# Nanobody mutations at a helix-and-strand site on a diguanylate cyclase

The site on this *Rhizobacter* sp. diguanylate cyclase posed a mixed chemical problem: a binder had to cover nonpolar helix and strand surfaces while accommodating backbone groups, polar side chains and an acidic residue. All structures and binding effects were computed, and none was tested experimentally.

Target: MTDPARSFSATKIMPRHTGAASAAPASGMPSPEPLGPAIERQLAACRRNGTMLAVLSMSLHGLDAVRHCHGEAVEEQVRQAAWARLQSRLRGSDRAVRVGQDEFGAVLLNARRLAAGIVEARLAGALCEPYGIGALEIVISIRAGTAVFPHAGSTGEGLADVAARSRGLADGRTAPVNDHASHPGQAGDGPSAARLTDTCTTP

Starting nanobody: EVQLVESGGGLVQAGGSLGLSCSASGLIYEIYIMGWYRQAPGKQREFVARIQYNGRTKYADTVKGRFTISRDNAKNTVYLQMNSLKPEDTAVYYCSSLLLYGGRYWGQGTLVTVSS

Structure prediction before any mutation:
């Protein structure tokens, strides 16, 4: 049972690569790019070889709340640390994609449907683990969805759309459900904030 | 403001049992981890036990098999059942909560004294 994200992360990660303590530049995040074209660049080989490709779509939630509690600098450091953590959990053959300010994707080569679900849960769980930002420990929430070529579609854009819909429907409900669970004084920002029970799982 | 209040501390004989609780109030976000730390006189604060929102637990090696942590998410309360207590367990016990988005908070502590 090989996990592509685990093998890549084992060779590229040292403790403390998440957060601001390294000698690396203050920002290492790429400019956002569309997920569909990123997927499409990999599909020609998959069609030729008869191999599968999995797409993950992930959104970060609660960064506005982090900014409110701890300031813009901490918010940005958490965002950067989340990006770095995602990259560290992928194999060299896999590709992380920044799709928006708080939206990531991953393109996983040779990933069967069953393995894609396992990798999705593990990556989402990893992104929910606390981030050490100086003396602070910060937790954010993650929503994730998947699509697997060829079963979920035949084009990069179609696969990206399926993965995004999967992210929105991960709990099987058709509408937002958590009005009663809202905490006073803080609402979700940007995309609706996810609850811990909805998205963040740790093994 | 977020407040954590411990209760249940006191004096107990070696081999005895004691239950601690900690209630959180003033929460603006859900609690990711609740847990217990302790500090004996002249020593650094040390981890005792923690429990995540989904029930997953972790214990310090020195308390495994003797202590049990649990939480009631509806009441935002964490419990620590301490059995087979030893004089070495004498310490101030601190509740801690790590909130989603909001960071880590601490209680004021409750003294547990285990007499030989």
């Amino acid at each position: 049972m090989t996990d592509p994200a685990r093998s890549f992360s084992a060779t590229k990660i040292m403790p403390r690569h998440t957060g601001a303590a390294s000698a690396a530049p203050a920002s290492g995040m790429p400019s956002p790019e569309p997920l569909g074209p990123a997927i499409e660049r990999q599909l020609a080989a998959c069609r030729r070889n008869g191999t599968m490709l999995a797409v993950l779509s992930m959104s970060l939630h609660g960064l506005d709340a982090v900014r409110h509690c701890h300031g813009e600098a901490v918010e940005e450091q958490v965002r950067q640390a989340a990006w770095a953590r995602l990259q560290s959990r992928l194999r060299g053959s896999d590709r992380a994609v920044r799709v928006g300010q708080d939206e990531f994707g991953a393109v996983l080569l040779n990933a069967r449907r069953l393995a894609a679900g396992i990798v999705e849960a593990r990556l989402a769980g990893a992104l929910c683990e606390p981030y050490g930002i100086g003396a602070l420990e910060i937790v954010i929430s993650i929503r994730a969805g998947t699509a697997v070529f060829p079963h979920a579609g035949s084009t990069g854009e179609g696969l990206a759309d399926v993965a995004a819909r999967s992210r929105g429907l991960a709990d099987g409900r058709t509408a937002p459900v958590n009005d009663h669970a809202s905490h006073p004084g803080q609402a979700g920002d940007g995309p609706s904030a996810a609850r811990l029970t909805d998205t963040c799982t740790t093994p | 403001e977020v407040q954590l209040v411990e209760s249940g501390g006191g004096l107990v004989q070696a081999g005895g049992s004691l239950g601690l609780s900690c209630s959180a109030s003033g929460l603006i976000y859900e609690i990711y981890i609740m847990g217990w730390y302790r500090q004996a006189p002249g020593k650094q604060r040390e981890f005792v036990a923690r429990i995540q929102y989904n029930g997953r637990t972790k214990y310090a090696d020195t308390v495994k098999g003797r202590f049990t942590i649990s939480r009631d998410n509806a009441k935002n309360t964490v419990y620590l059942q301490m059995n087979s207590l030893k004089p070495e367990d004498t310490a101030v016990y601190y509740c801690s909560s790590l909130l989603l988005y909001g960071g880590r908070y601490w209680g004021q502590g409750t003294l547990v004294t285990v007499s030989s």

Numbering is sequential along each chain. Each mutant was made from, and compared with, the best design so far, called the reference.

## L27T

Binder L27, in CDR1, grazed target H183. Introduced into the binder, L27T lowered the predicted affinity and was not kept. T27 found no steady partner, and binder Y32 left target L196 as the pose shifted. The leucine may have helped position the loop.

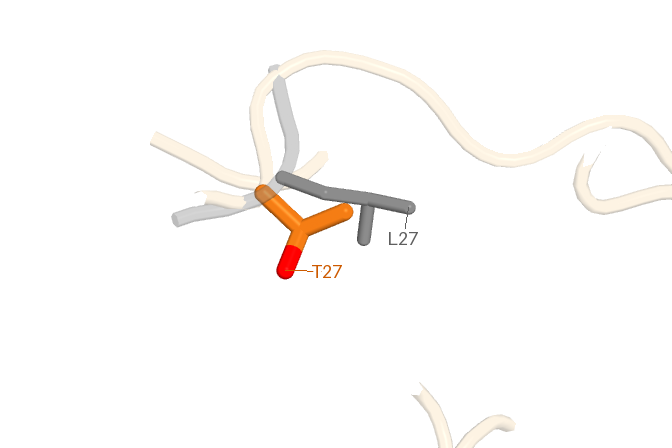
L27T is shown with the old side chain gray and the new one orange; target residues, blue in close-ups, are too distant to appear. Each close-up shows one of several predicted models, with close polar atoms joined by dashes; the text counts only contacts that most of the models share.

## R104I

Binder R104, in CDR3, formed a salt bridge with target E137. Predicted binding strength for R104I was far below the reference, with no reliable pose. Isoleucine cannot pair with a carboxylate, so the lost charge interaction was the likely cause.

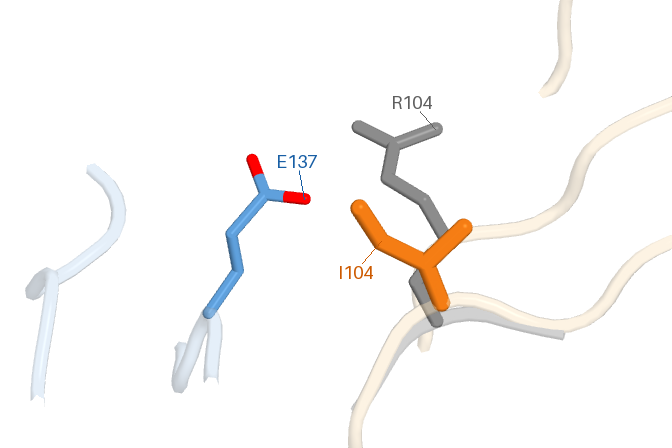
R104I is overlaid on the earlier pose beside target E137.

## I31Y

Binder I31, in CDR1, only brushed target L196. With I31Y, the complex was expected to be much less stable, and its geometry was uncertain. So light a contact did not explain the loss, though the larger ring may have disturbed the loop.

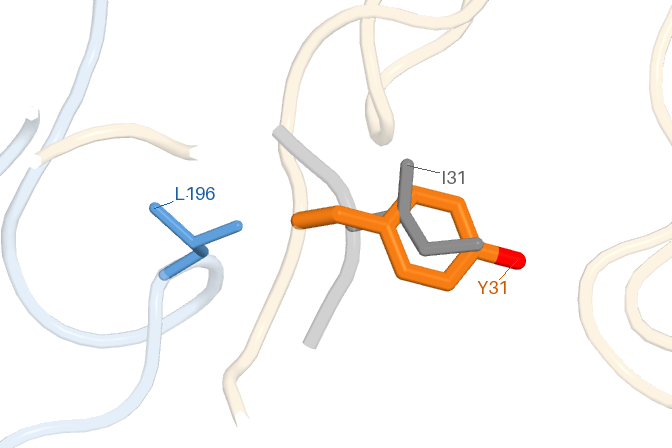
I31Y is overlaid on the earlier pose near target L196.

## G103Y

Binder G103, in CDR3, lay at the edge of target H70 and E137. Compared with the reference, G103Y showed a large loss of predicted affinity and no credible binding mode. The loop may have needed glycine's small size or backbone freedom.

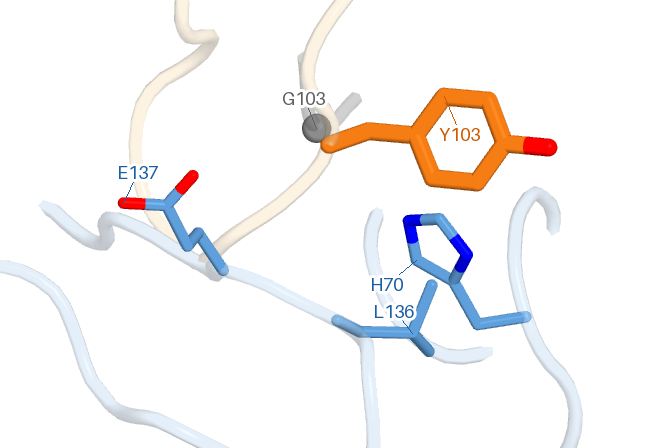
G103Y is overlaid on the earlier pose near target H70, L136 and E137.

## I33N

Binder I33, in CDR1, had no persistent target contact. The I33N mutant was predicted to bind better and became the reference. N33 also lacked a partner. The pose shifted, and the binder lost the E30 hydrogen bond to the target L196 backbone, Y32 packing on L196 and Y53 packing on T197. The contacts did not explain the gain.

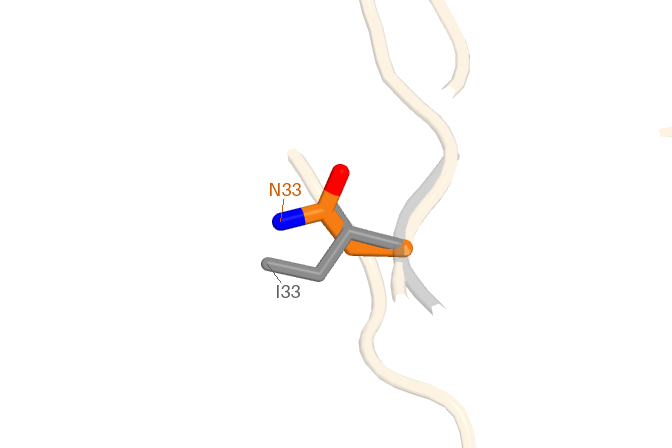
I33N is shown in the new pose, with no target residue close enough to draw.

## L100M

Binder L100, in CDR3, now rested on target V139. Against the reference, L100M won on predicted affinity and was carried forward. M100 covered target V139, I140 and S141, although binder Y101 lost its hydrogen bond to S141 in the shifted pose. The longer, unbranched side chain probably followed this surface more closely.

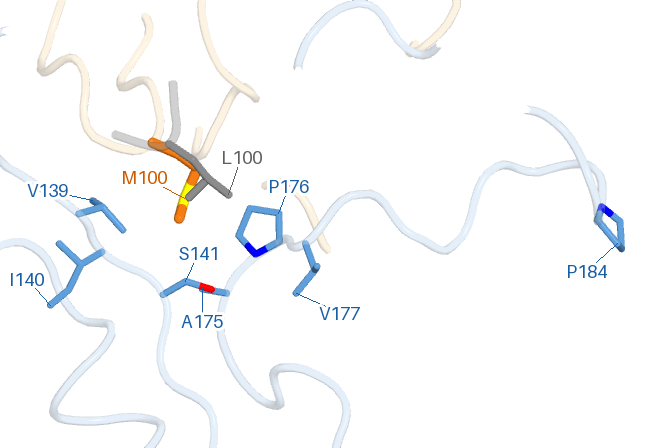
L100M is shown with target V139, I140, S141 and nearby residues.

## L27V, Y29F, R104S and Y105H

In CDR1, binder L27 grazed target A194, and Y29 lay against helical A65 and C69. In CDR3, R104 paired with target E137, while Y105 had no steady partner. Together, the four mutations severely compromised predicted affinity and left the pose unresolved. Removing the salt bridge was a plausible cause, as with R104I, but no mutation was isolated.

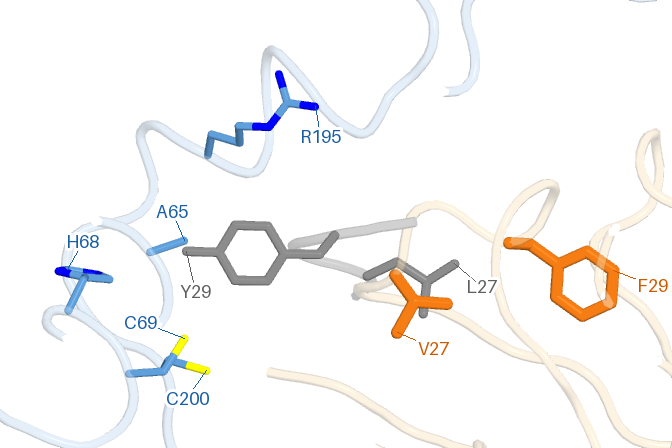
Y29F and L27V are overlaid on the earlier pose near target A65, H68, C69, R195 and C200.

## Y101T

Binder Y101, in CDR3, packed against target G62, A65, I140 and S141, and its backbone hydrogen-bonded to H70 and the V139 backbone. Modelled binding strength for Y101T fell far below the reference, with no dependable pose. Threonine was probably too short to span helix and strand as the ring had.

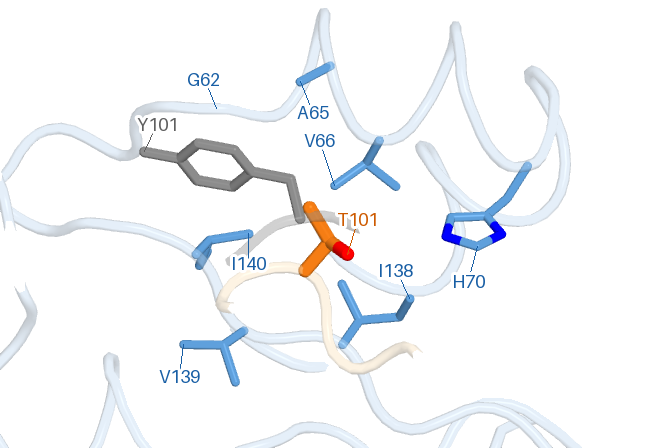
Y101T is overlaid on the earlier pose among target G62, A65, H70, V139 and I140.

## Y53R

Binder Y53, in CDR2, no longer held a steady contact. With Y53R, the complex was expected to be about as stable as before, so the reference stood. R53 only skimmed target T199 in a shifted pose, apparently gaining little from its charge.

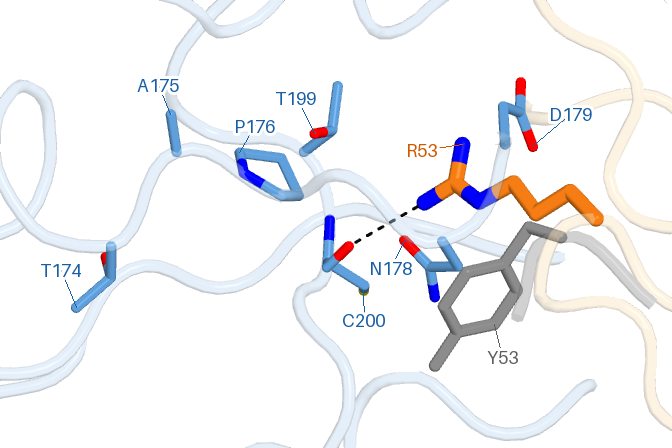
Y53R is shown near target D179, T199 and C200.

## Y53L

Y53L placed an aliphatic side chain at the same unengaged binder position. The mutant showed essentially no change in predicted affinity and was not kept. L53 grazed target T201, while in the shifted pose binder N54 met T202 and Y101 regained its S141 hydrogen bond. These additions brought no evident net benefit.

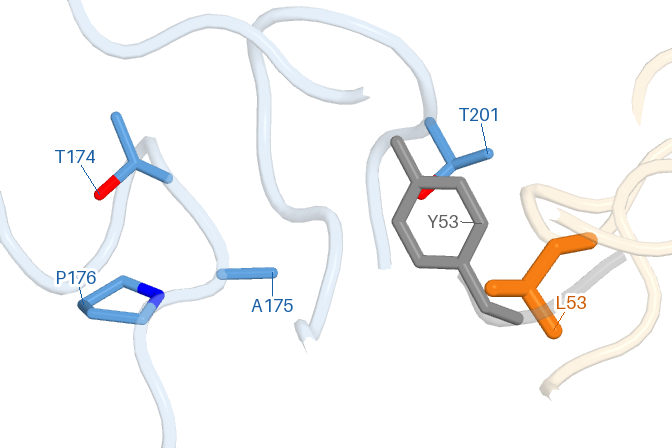
Y53L is shown near target T174, A175, P176 and T201.

## I28T, Q52H, Y53R and G102Q

Binder I28 in CDR1, and Q52 and Y53 in CDR2, lacked steady contacts. The G102 backbone in CDR3 hydrogen-bonded to target H70. The combined mutant was predicted to bind better and became the reference.

H52 packed against target T202 and P203, and Q102 added packing on C69 while keeping the backbone bond. The pose shifted, restoring the bond from binder Y101 to target S141, while T28 and R53 stayed unengaged. Added packing may have helped, but no single mutation could be credited.

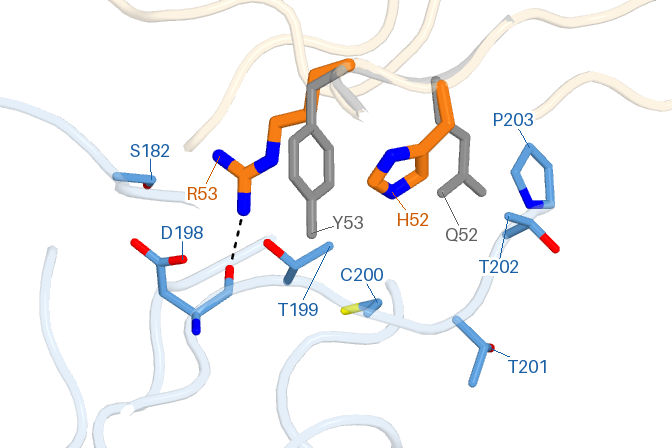
Y53R and Q52H are shown near target residues D198 through P203.

## Y29S, M100L, Q102G and G103R

Binder Y29 covered target A65 and C69, and M100 covered V139 through S141. Q102 engaged target C69 and H70, and G103 brushed E137. Against the reference, this mutant lost heavily on predicted affinity and had no trustworthy pose. M100L and Q102G restored residues from earlier designs that had bound in the models, so suspicion fell more on losing the Y29 ring or crowding position 103.

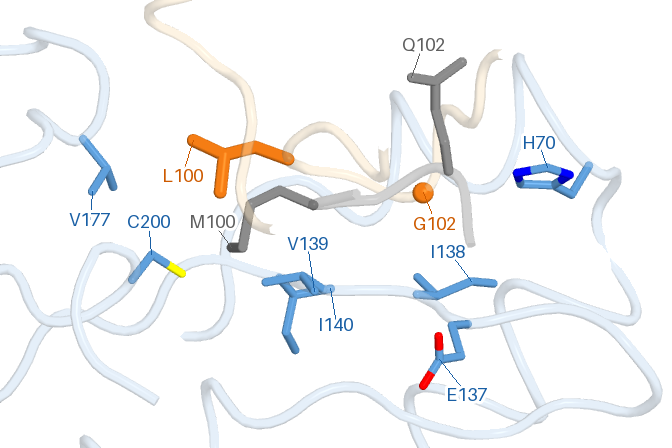
M100L and Q102G are shown near target H70, E137, V139 and I140.

## N33D, R50E, Y101F and Y105N

Binder N33 grazed target P203, R50 in CDR2 packed against it, and Y105 had no steady partner. Y101 covered target G62, A65, V66 and I140 and hydrogen-bonded to S141 and the V139 backbone. The four mutations together roughly conserved predicted affinity and were not adopted.

D33, E50 and N105 made no steady contacts, and binder H52 left target P203 as the pose shifted. F101 lost the V66 contact and the S141 bond but kept the remaining packing and backbone pairing. Alongside Y101T, this suggested that the ring mattered more than the hydroxyl.

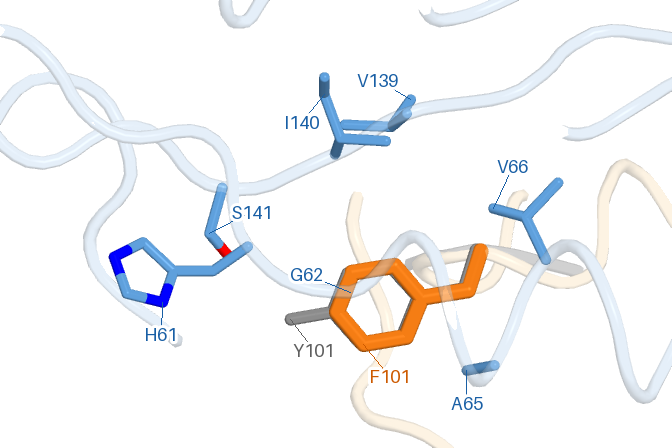
Y101F is shown among target G62, A65, V66, V139, I140 and S141.

## R50Y, H52F, M100F and Q102S

Binder R50 and H52 lay against target P203, with H52 also touching T202. M100 covered target V139 through S141, and Q102 engaged C69 and H70. Predicted binding strength for this mutant was far below the reference.

Y50 and F52 had no steady contacts, F100 missed target S141, and S102 kept only the backbone bond to H70. In the shifted pose, binder Y29 left target A65 and Y101 lost its S141 bond. The loss may have reflected cumulative erosion of the interface.

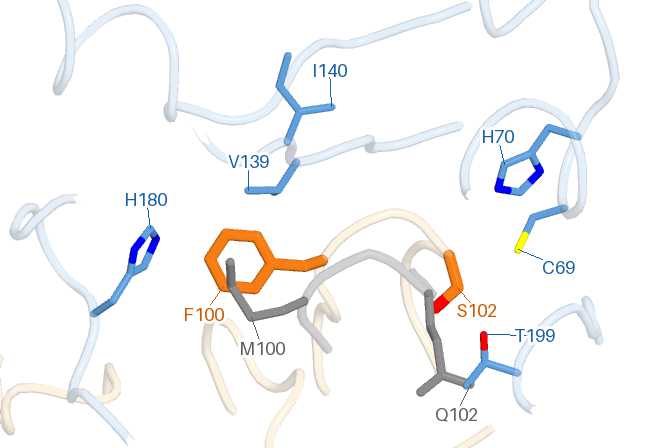
M100F and Q102S are shown near target C69, H70, V139 and I140.

## H52Q

Binder H52 rested on target T202 and P203. With the reversion H52Q, the complex was expected to be about equally stable, and the reference was retained. Q52 made no steady contact in the shifted pose, suggesting that the histidine's packing contributed little.

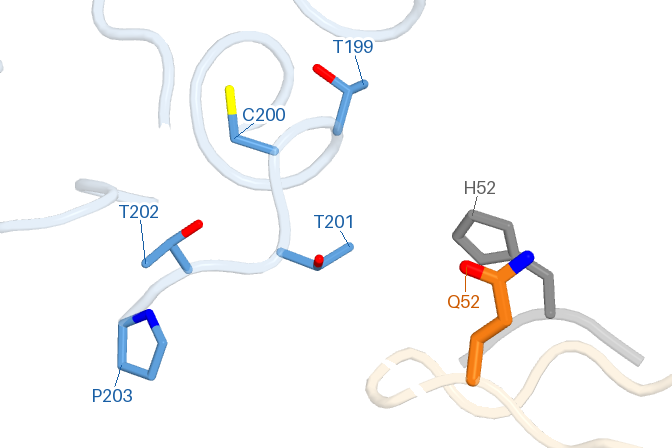
H52Q is shown near target residues T199 through P203.

## What the predictions favored

The best design carried I28T, I33N, Q52H, Y53R, L100M and G102Q. It had a confidently modelled interface and was predicted to bind far better than the starting nanobody.

Final nanobody: EVQLVESGGGLVQAGGSLGLSCSASGLTYEIYNMGWYRQAPGKQREFVARIHRNGRTKYADTVKGRFTISRDNAKNTVYLQMNSLKPEDTAVYYCSSLLMYQGRYWGQGTLVTVSS

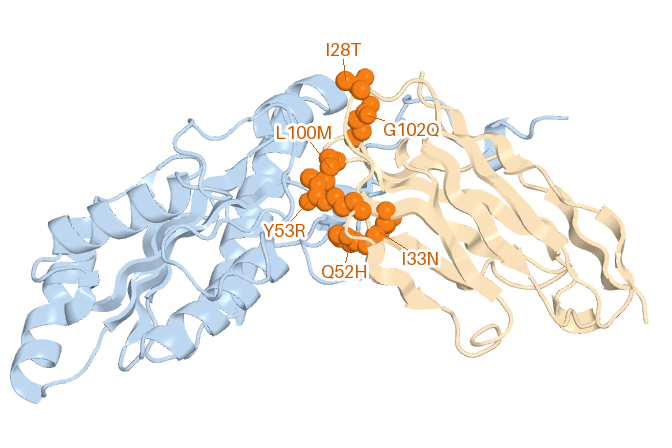
The final complex shows the target in pale blue, the binder in pale orange and the mutated side chains as orange spheres.

The predictions favored an interface carried by CDR3: an aromatic ring at binder position 101 between target A65 and I140, flexible methionine at 100 along V139 through S141, and arginine at 104 opposite E137. Binder Y29 and Q102 covered target C69, while Y32 and L98 covered P130 and V139, although their individual contributions were not isolated. Asparagine was preferred to isoleucine at binder position 33, for reasons that remained unclear.

Binder positions 52 and 53 tolerated several chemistries, and contacts with the target's C-terminal tail appeared to add little. The models argued against removing the charge at binder 104, shrinking the ring at 101, placing bulky residues at 31 or 103, or replacing L27 with threonine.